Nothing but side chains: redesigning a minibinder for a catfish fatty-acid binding protein

A threonine on one of the target's helices stands out at this site, hydrogen-bonding to both a tryptophan and the neighboring backbone of the starting binder. The target is a catfish (Siluroidei) protein with a cytosolic fatty-acid binding domain, and the binder is a 76-residue minibinder. All structures and outcomes here are computed rather than measured.

The target sequence: MEAFIGTWKLIESEGFNNFLRETGAGEEVIAVLSAIKPVVTISQEDEIVNLTVQSSTGIEETSFTLGKEFHVEKKDGRHCKVVVDVTEDQLIQVEKWDSKEAISVIEVKDEKLIKTTTFKDVKAVQTFQRV

The starting binder: SDFDLLNRLAKEASENADYFTPDEREELIYLMLKAVARWPGYDTLGGKGSMEEFRRLLRRLKVLVDRVKRRRRAAQ

A model of the two together, with the target as the first chain:
């Protein structure tokens, strides 16, 4: 966990537009979303991980326990079951809803946090820089 | 769905972009930024705002876009 602690700013995205398109986003929505450069802060207090996402859209805050399933109600009323766990040097997030699954693998290399998300056969890679 | 409505309103705003006043354009940018943050698959954990807040944003966006469309029709 210590390697992931800190503040990280999005500097690069690959495959993200195609990923959004697969979720049903129109080109105008994709254009807005792809312009957002979030800043993510990861901190830990005992077994509780705190995640803060700041951007031009506002501030979103989440707290969870590693390895314990938690529930997220999305703004559209979907109920998602999420587990975030740490392995040797990766954070692995599994999000499930309506028999669907998205898996994110998060790792730190050379002061960069790299998040690879897979949904169906589509992959998006987001690279964040430590700030 | 509410996300289909967001897609449609974003497209309509783009198609009528020349008919926004400067103040309306600022409001459009604000509303679009707040609404698209709720897009499924955008992957922001902890989007725990209420459905009522999201629907309020969509209603404001719809009012704005419909006003601009009426202005365009009146100019034609």
């Amino acid at each position: 966990m210590e390697a992931f602690i800190g503040t990280w700013k999005l500097i690069e995205s690959e495959g993200f537009n195609n990923f959004l398109r697969e979720t049903g986003a129109g080109e105008e929505v994709i254009a807005v979303l792809s312009a957002i450069k979030p800043v993510v802060t990861i901190s830990q207090e005992d077994e509780i991980v705190n995640l803060t996402v700041q951007s031009s859209t506002g501030i979103e805050e989440t707290s969870f326990t590693l390895g314990k399933e938690f529930h997220v109600e999305k703004k559209d009323g979907r109920h998602c079951k999420v587990v975030v766990d740490v392995t040797e040097d990766q954070l692995i997030q599994v999000e499930k809803w309506d028999s669907k699954e998205a898996i994110s693998v998060i790792e730190v290399k050379d002061e960069k946090l790299i998040k690879t998300t897979t949904f169906k056969d589509v992959k998006a890679v987001q690279t964040f820089q430590r700030v | 769905s509410d996300f289909d409505l967001l897609n449609r309103l974003a497209k309509e705003a783009s198609e009528n972009a020349d008919y926004f006043t400067p103040d309306e354009r600022e409001e459009l940018i604000y509303l679009m930024l707040k609404a698209v943050a709720r897009w499924p698959g955008y992957d922001t954990l902890g989007g725990k705002g209420s459905m009522e807040e999201f629907r309020r944003l969509l209603r404001r966006l719809k009012v704005l876009v419909d006003r601009v469309k009426r202005r365009r029709r009146a100019a034609q």

That threonine is the target's T23. The binder meets the site with three helices and a loop between the second and third. Each step mutates the working design, meaning the best binder so far.

Does pairing L6F in the first helix with G41Y in the loop help, hurt or do nothing? It helps predicted binding, and both mutations are kept. F6 rests against the target's V29, which leucine only grazed. Glycine hardly reached the target's F19 and T23, whereas Y41 packs against them and against R78, W97 and F119. Filling that space may outweigh contacts lost by the binder's V36 and L45, though neither mutation can be credited alone.

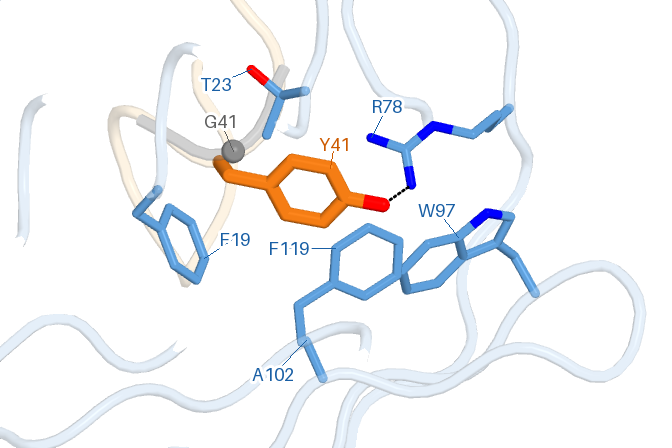
G41Y among target residues F19, T23, R78, W97 and F119, with the old side chain gray, the new one orange and the target blue. These views use one predicted model apiece and draw its polar contacts as dashes; the description keeps to bonds found in a majority of the models.

Is W39Y, in the loop, likely to make the binder stickier? No, it is predicted to be far less sticky. W39 hydrogen-bonds to the target's T23 and lies against its G24, A25, V29 and L33. The tyrosine variant cannot be placed with confidence, perhaps because a smaller ring cannot do both jobs. W39 stays.

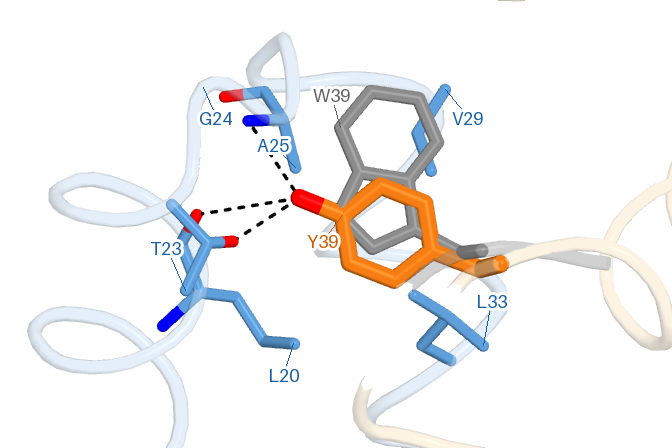
W39Y beside the target's T23, G24, A25, V29 and L33.

Put plainly, does L33V in the second helix help or harm? Neither, really: predicted binding is about the same. Leucine touches the target's S56, and valine touches both S56 and T57. The added contact brings no clear benefit, so leucine remains.

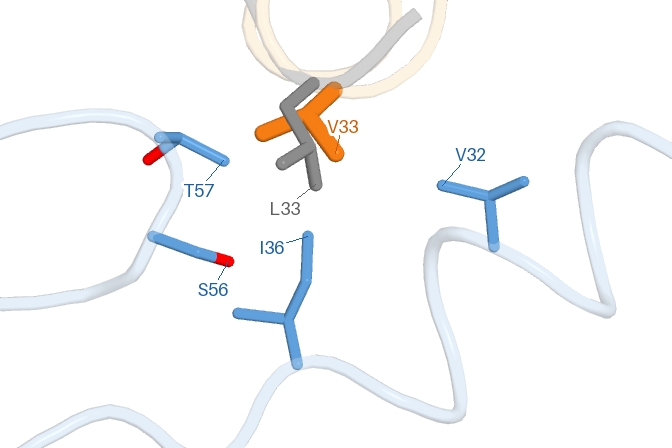
L33V near the target's I36, S56 and T57.

Does binding rise after V36E, also in the second helix? No, it is predicted to fall sharply. V36 sits against the target's hydrophobic V32 and L33, where burying a charge would probably be costly. The variant has no reliable pose and is dropped.

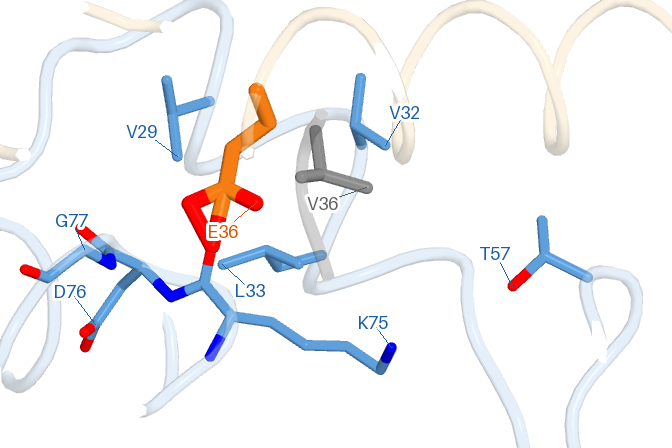
V36E with the target's V29, V32 and L33.

Is A10G in the first helix a help, a hindrance or neither? A major hindrance to modelled binding, leaving the binder's placement uncertain. A10 only brushes the target's E28 and V29, so contacts do not explain the loss. Glycine's flexibility may weaken the helix, and alanine is retained.

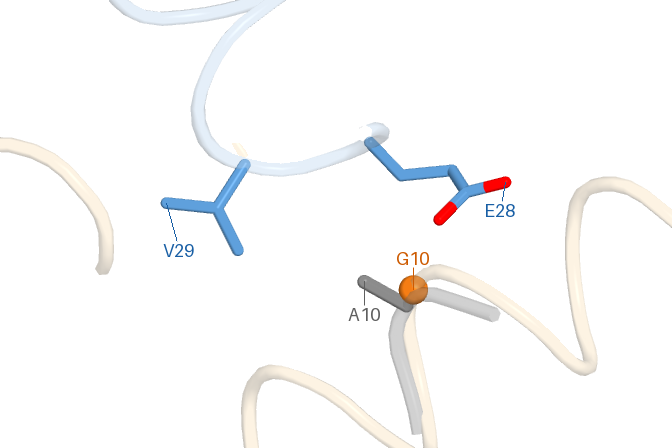
A10G next to the target's E28 and V29.

Is the loop mutation L45Q positive, negative or null for affinity? Strongly negative, by prediction. L45 nestles among L51, T62, F64 and Q93 on the target's strands, while glutamine yields no dependable pose. Its polar amide likely suits this partly oily pocket poorly, so L45 stays.

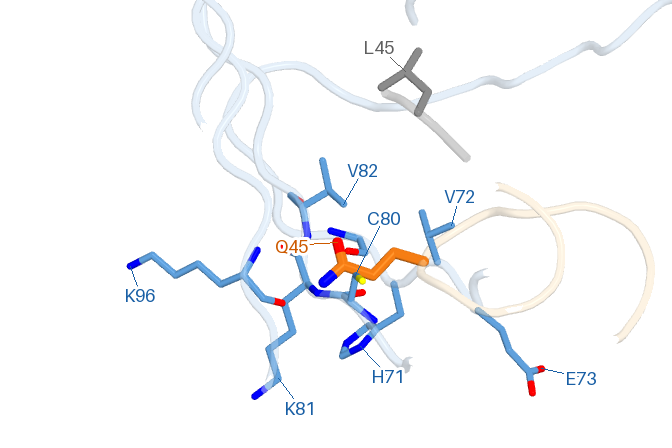
L45Q, laid onto the earlier design's pose, with the target's F70, V72 and V82.

Do F3Y in the first helix and W39Y in the loop together help, hurt or do nothing? They hurt predicted binding badly, and neither is kept. F3 ordinarily leans on the target's D76 and W39 bonds to its T23, but the variant finds no clear seat. W39Y was already damaging alone, so this says little about F3Y.

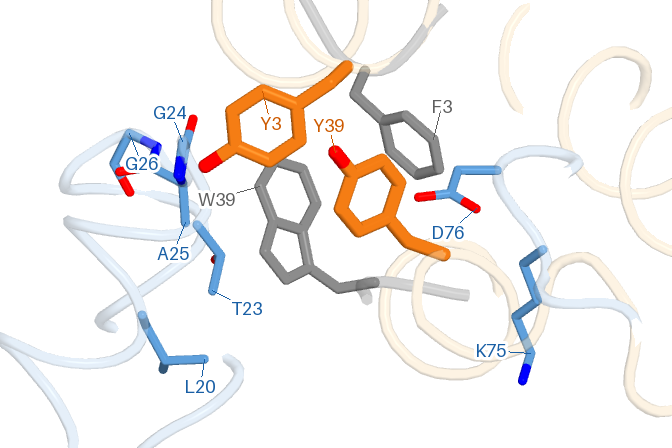
F3Y and W39Y, overlaid on the earlier pose, with the target's T23, A25 and D76.

Should S14F in the first helix make the binder stickier? Yes, it is predicted to, and it joins the working design. Serine and phenylalanine both contact the target's E28, so no new partner explains the gain. The ring may cover more of the glutamate's carbon chain, or simply suit a helix better.

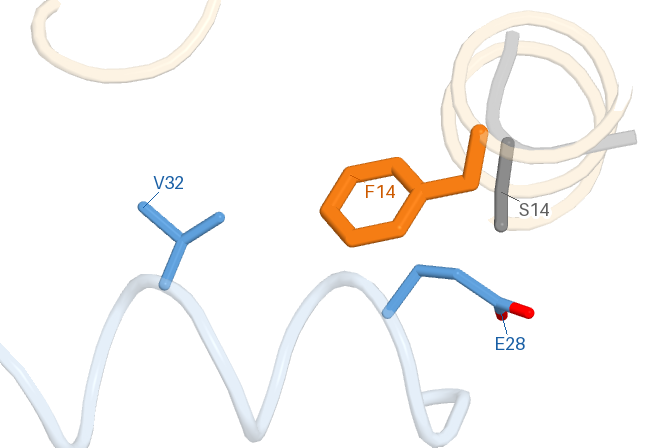
S14F beside the target's E28 and V32.

Does M51E in the third helix help or harm? It harms computed binding severely, with no trustworthy pose, and is discarded. M51 lies against the target's D76 and G77. Glutamate would bring a negative charge close to that aspartate, which plausibly repels it.

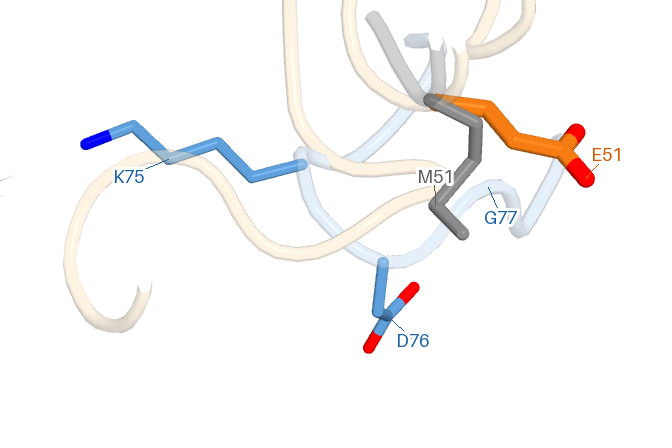
M51E, set onto the earlier pose, near the target's K75, D76 and G77.

Does binding go up with N7D in the first helix? No, it drops steeply in the prediction, and the pose becomes uncertain. N7 hydrogen-bonds to the target's backbone at G24 and G26. Aspartate has nearly the same shape but is charged and lacks the amide's hydrogen-bond donor, either of which may matter. N7 stays.

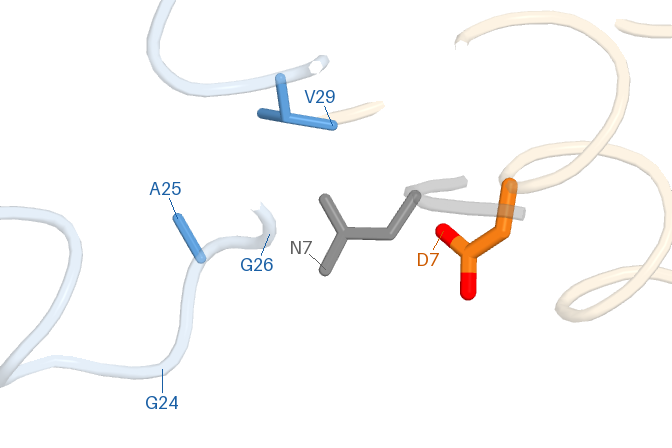
N7D alongside the target's G24, A25 and G26.

What is the verdict on N7S with F14R, both in the first helix? A large hindrance to predicted binding, so both are dropped. With no convincing pose, the variant shows no substitute for N7's bonds to the target's G24 and G26 or F14's packing against its E28. Serine may be too short, and arginine may fit poorly despite the nearby acid, but the effects cannot be separated.

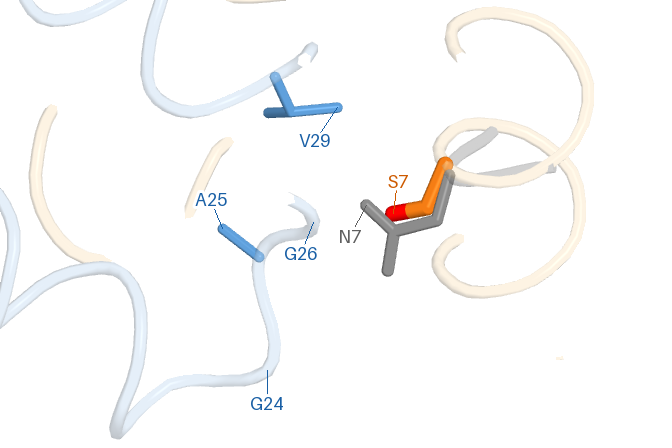
N7S, laid onto the earlier pose, with the target's G24, A25 and G26.

Are the loop mutations Y41I and G46E positive, negative or null for affinity? Together they are predicted to be strongly negative. I41 keeps the target's T23 and W97 and picks up F19, but loses R78 and F119. Position 46 goes from skimming the target's T62 and K74 to skimming its E60 and K75. Lost aromatic reach or lost glycine flexibility could be responsible, and neither mutation is kept.

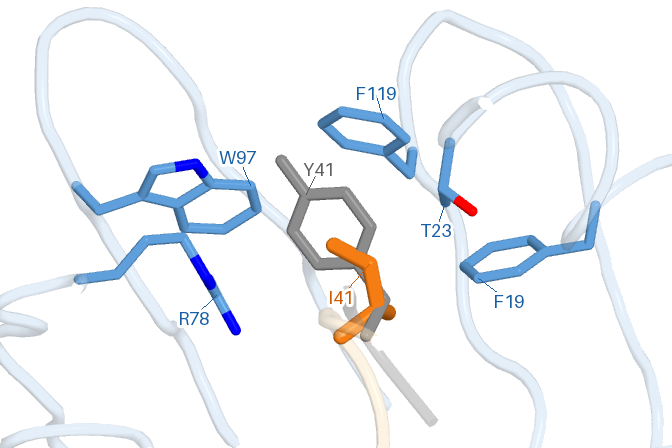
Y41I among the target's F19, T23, R78, W97 and F119.

Does M51K in the third helix help, hurt or do nothing? It hurts modelled binding greatly. Lysine might seem a natural partner for the target's D76, yet methionine's packing against D76 and G77 gives way to an unresolved pose. Since both charges fare badly, this position probably needs neutral packing, and M51 remains.

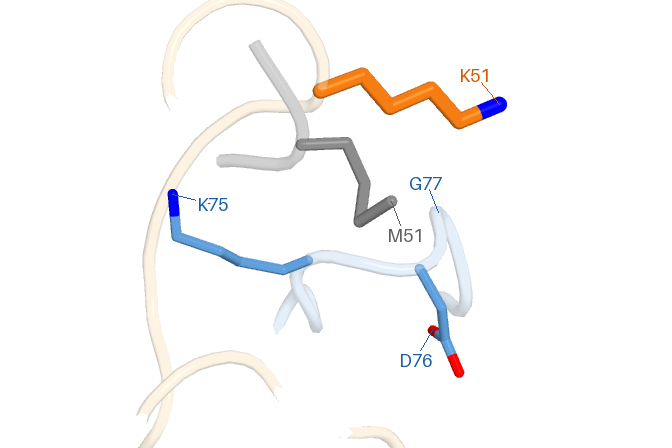
M51K near the target's K75, D76 and G77.

Is R38Y in the second helix likely to make the binder stickier? Yes, it is predicted to be stickier, and the mutation is carried forward. Arginine holds its positive charge close to the target's K75. Tyrosine still packs against that lysine, so the gain plausibly comes from removing repulsion while preserving contact.

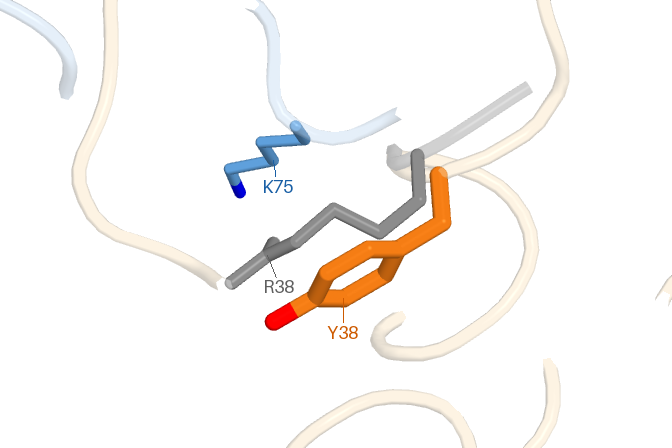
R38Y beside the target's K75.

Does L33M in the second helix help or harm? Neither, really: expected binding is about level, and leucine stays. The binder's L33 now touches the target's I36 and S56, while methionine touches V32 and I36. Taken with the valine result, this suggests a position that accepts several hydrophobic shapes.

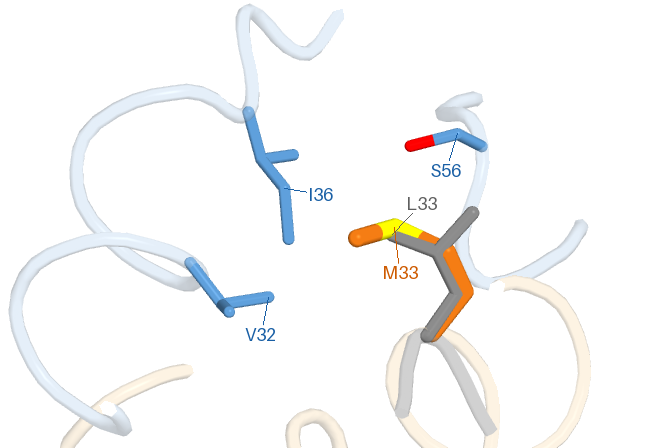
L33M with the target's V32, I36 and S56.

Does binding rise after A10K in the first helix and P40Y in the loop? No, it is predicted to fall a long way, and the pair is set aside. A10 lies just within reach of the target's E28 and V29, and P40 rests on its D76, but the variant cannot be placed reliably. Lysine may crowd the interface, or losing proline may loosen the loop.

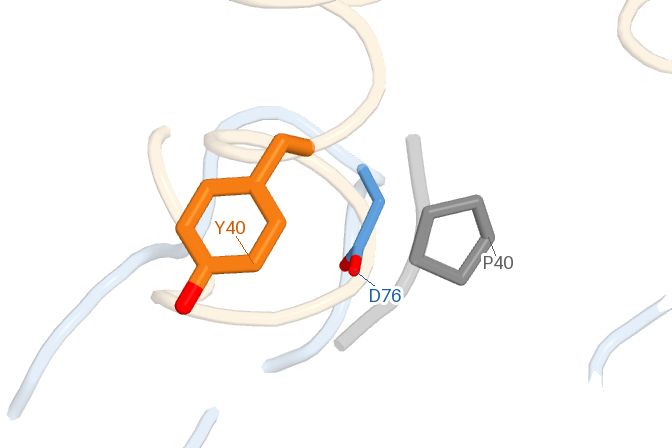
P40Y, overlaid on the earlier pose, beside the target's D76.

Is F6W in the first helix a help, a hindrance or neither? A serious hindrance to computed binding, so F6 stays. Tryptophan only grazes the target's V29, where phenylalanine packed. The binder's A10 gains contact with the target's E28, and its M32 with V29 and V32. However, the binder's N7 slips off the target's A25, and W39 loses both its T23 hydrogen bond and its G24 contact. The larger ring seems to push the interface out of register.

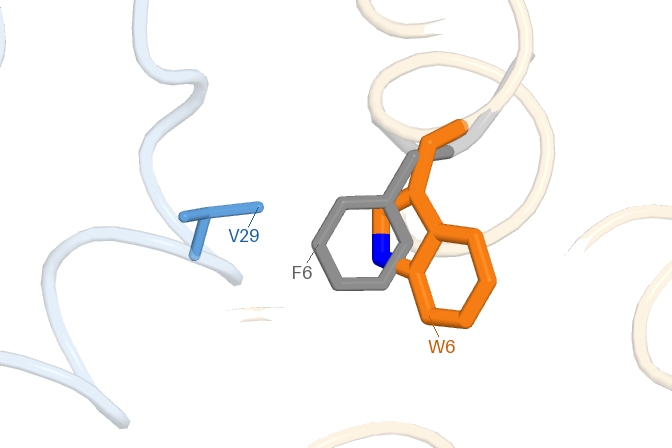
F6W next to the target's V29.

Is V36E positive, negative or null for affinity on the updated working design? Strongly negative again, by prediction. Valine still packs against the target's V32 and L33, and glutamate again gives no settled pose. The mutations adopted since apparently do nothing to accommodate a charge here, and V36 is retained.

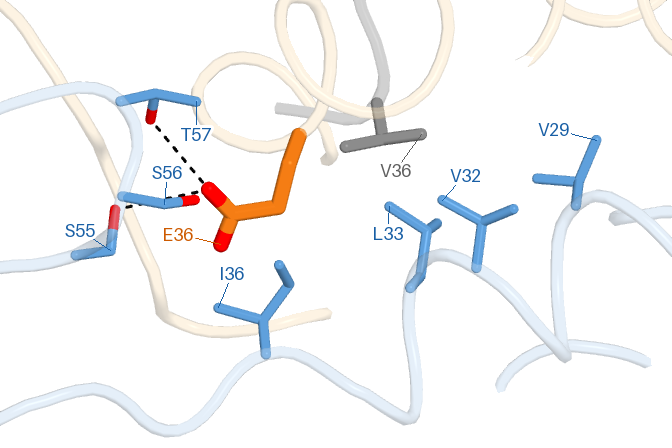
V36E among the target's V29, V32, L33 and I36.

Are Y38W in the second helix and W39M in the loop likely to make the binder stickier? No, it is predicted to be much less sticky, and both are dropped. Y38's contact with the target's K75 and W39's grip around its T23 give way to an uncertain placement. Methionine cannot donate tryptophan's hydrogen bond, making it a reasonable suspect, though Y38W may contribute.

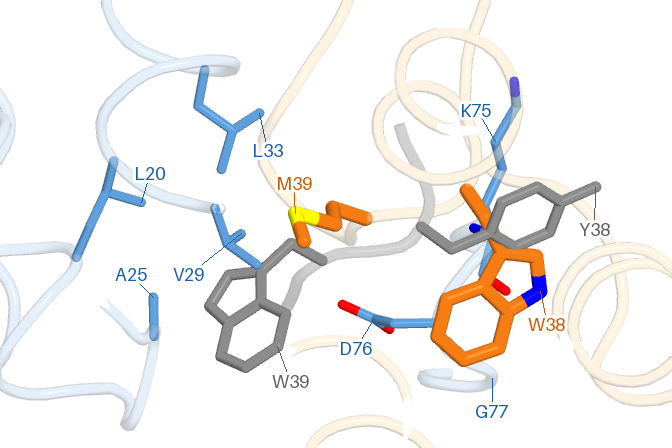
Y38W and W39M, laid onto the earlier pose, with the target's A25, V29, L33 and K75.

The best design overall carries L6F, S14F, R38Y and G41Y. Its predicted binding is far better than the starting binder's, and its interface is modelled with confidence.

Its sequence: SDFDLFNRLAKEAFENADYFTPDEREELIYLMLKAVAYWPYYDTLGGKGSMEEFRRLLRRLKVLVDRVKRRRRAAQ

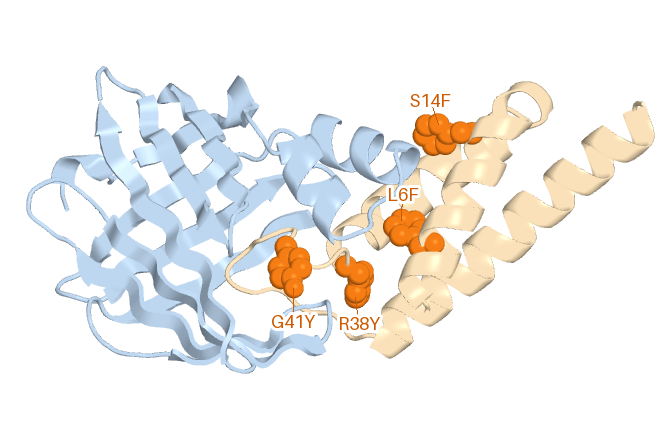
The whole final complex, with the target pale blue, the binder pale orange and the side chains that differ from the start as orange spheres.

For this target, the predictions favor a binder loop rich in large side chains. That means tryptophan at 39 to bond with the target's T23, tyrosine at 41 to reach its R78, W97 and F119, and leucine at 45 to meet its L51 and F64. The binder's Y42 also packs against the target's L33 and I36, and its T44 bonds to the target's E60 and K74, though neither is tested by mutation.

On the binder's helices, they favor asparagine at 7 for the target's backbone, phenylalanines at 6 and 14 against its V29 and E28, and uncharged tyrosine at 38 beside its K75. The gain from F6 and Y41 is seen only as a pair. Alanine at 10, valine at 36 and methionine at 51 are worth keeping, while binder position 33 accepts leucine, valine or methionine. The changes predicted to cost most on their own are an acid at 7 or 36, either charge at 51, glutamine at 45, glycine at 10, a larger ring at 6 and a smaller one at 39.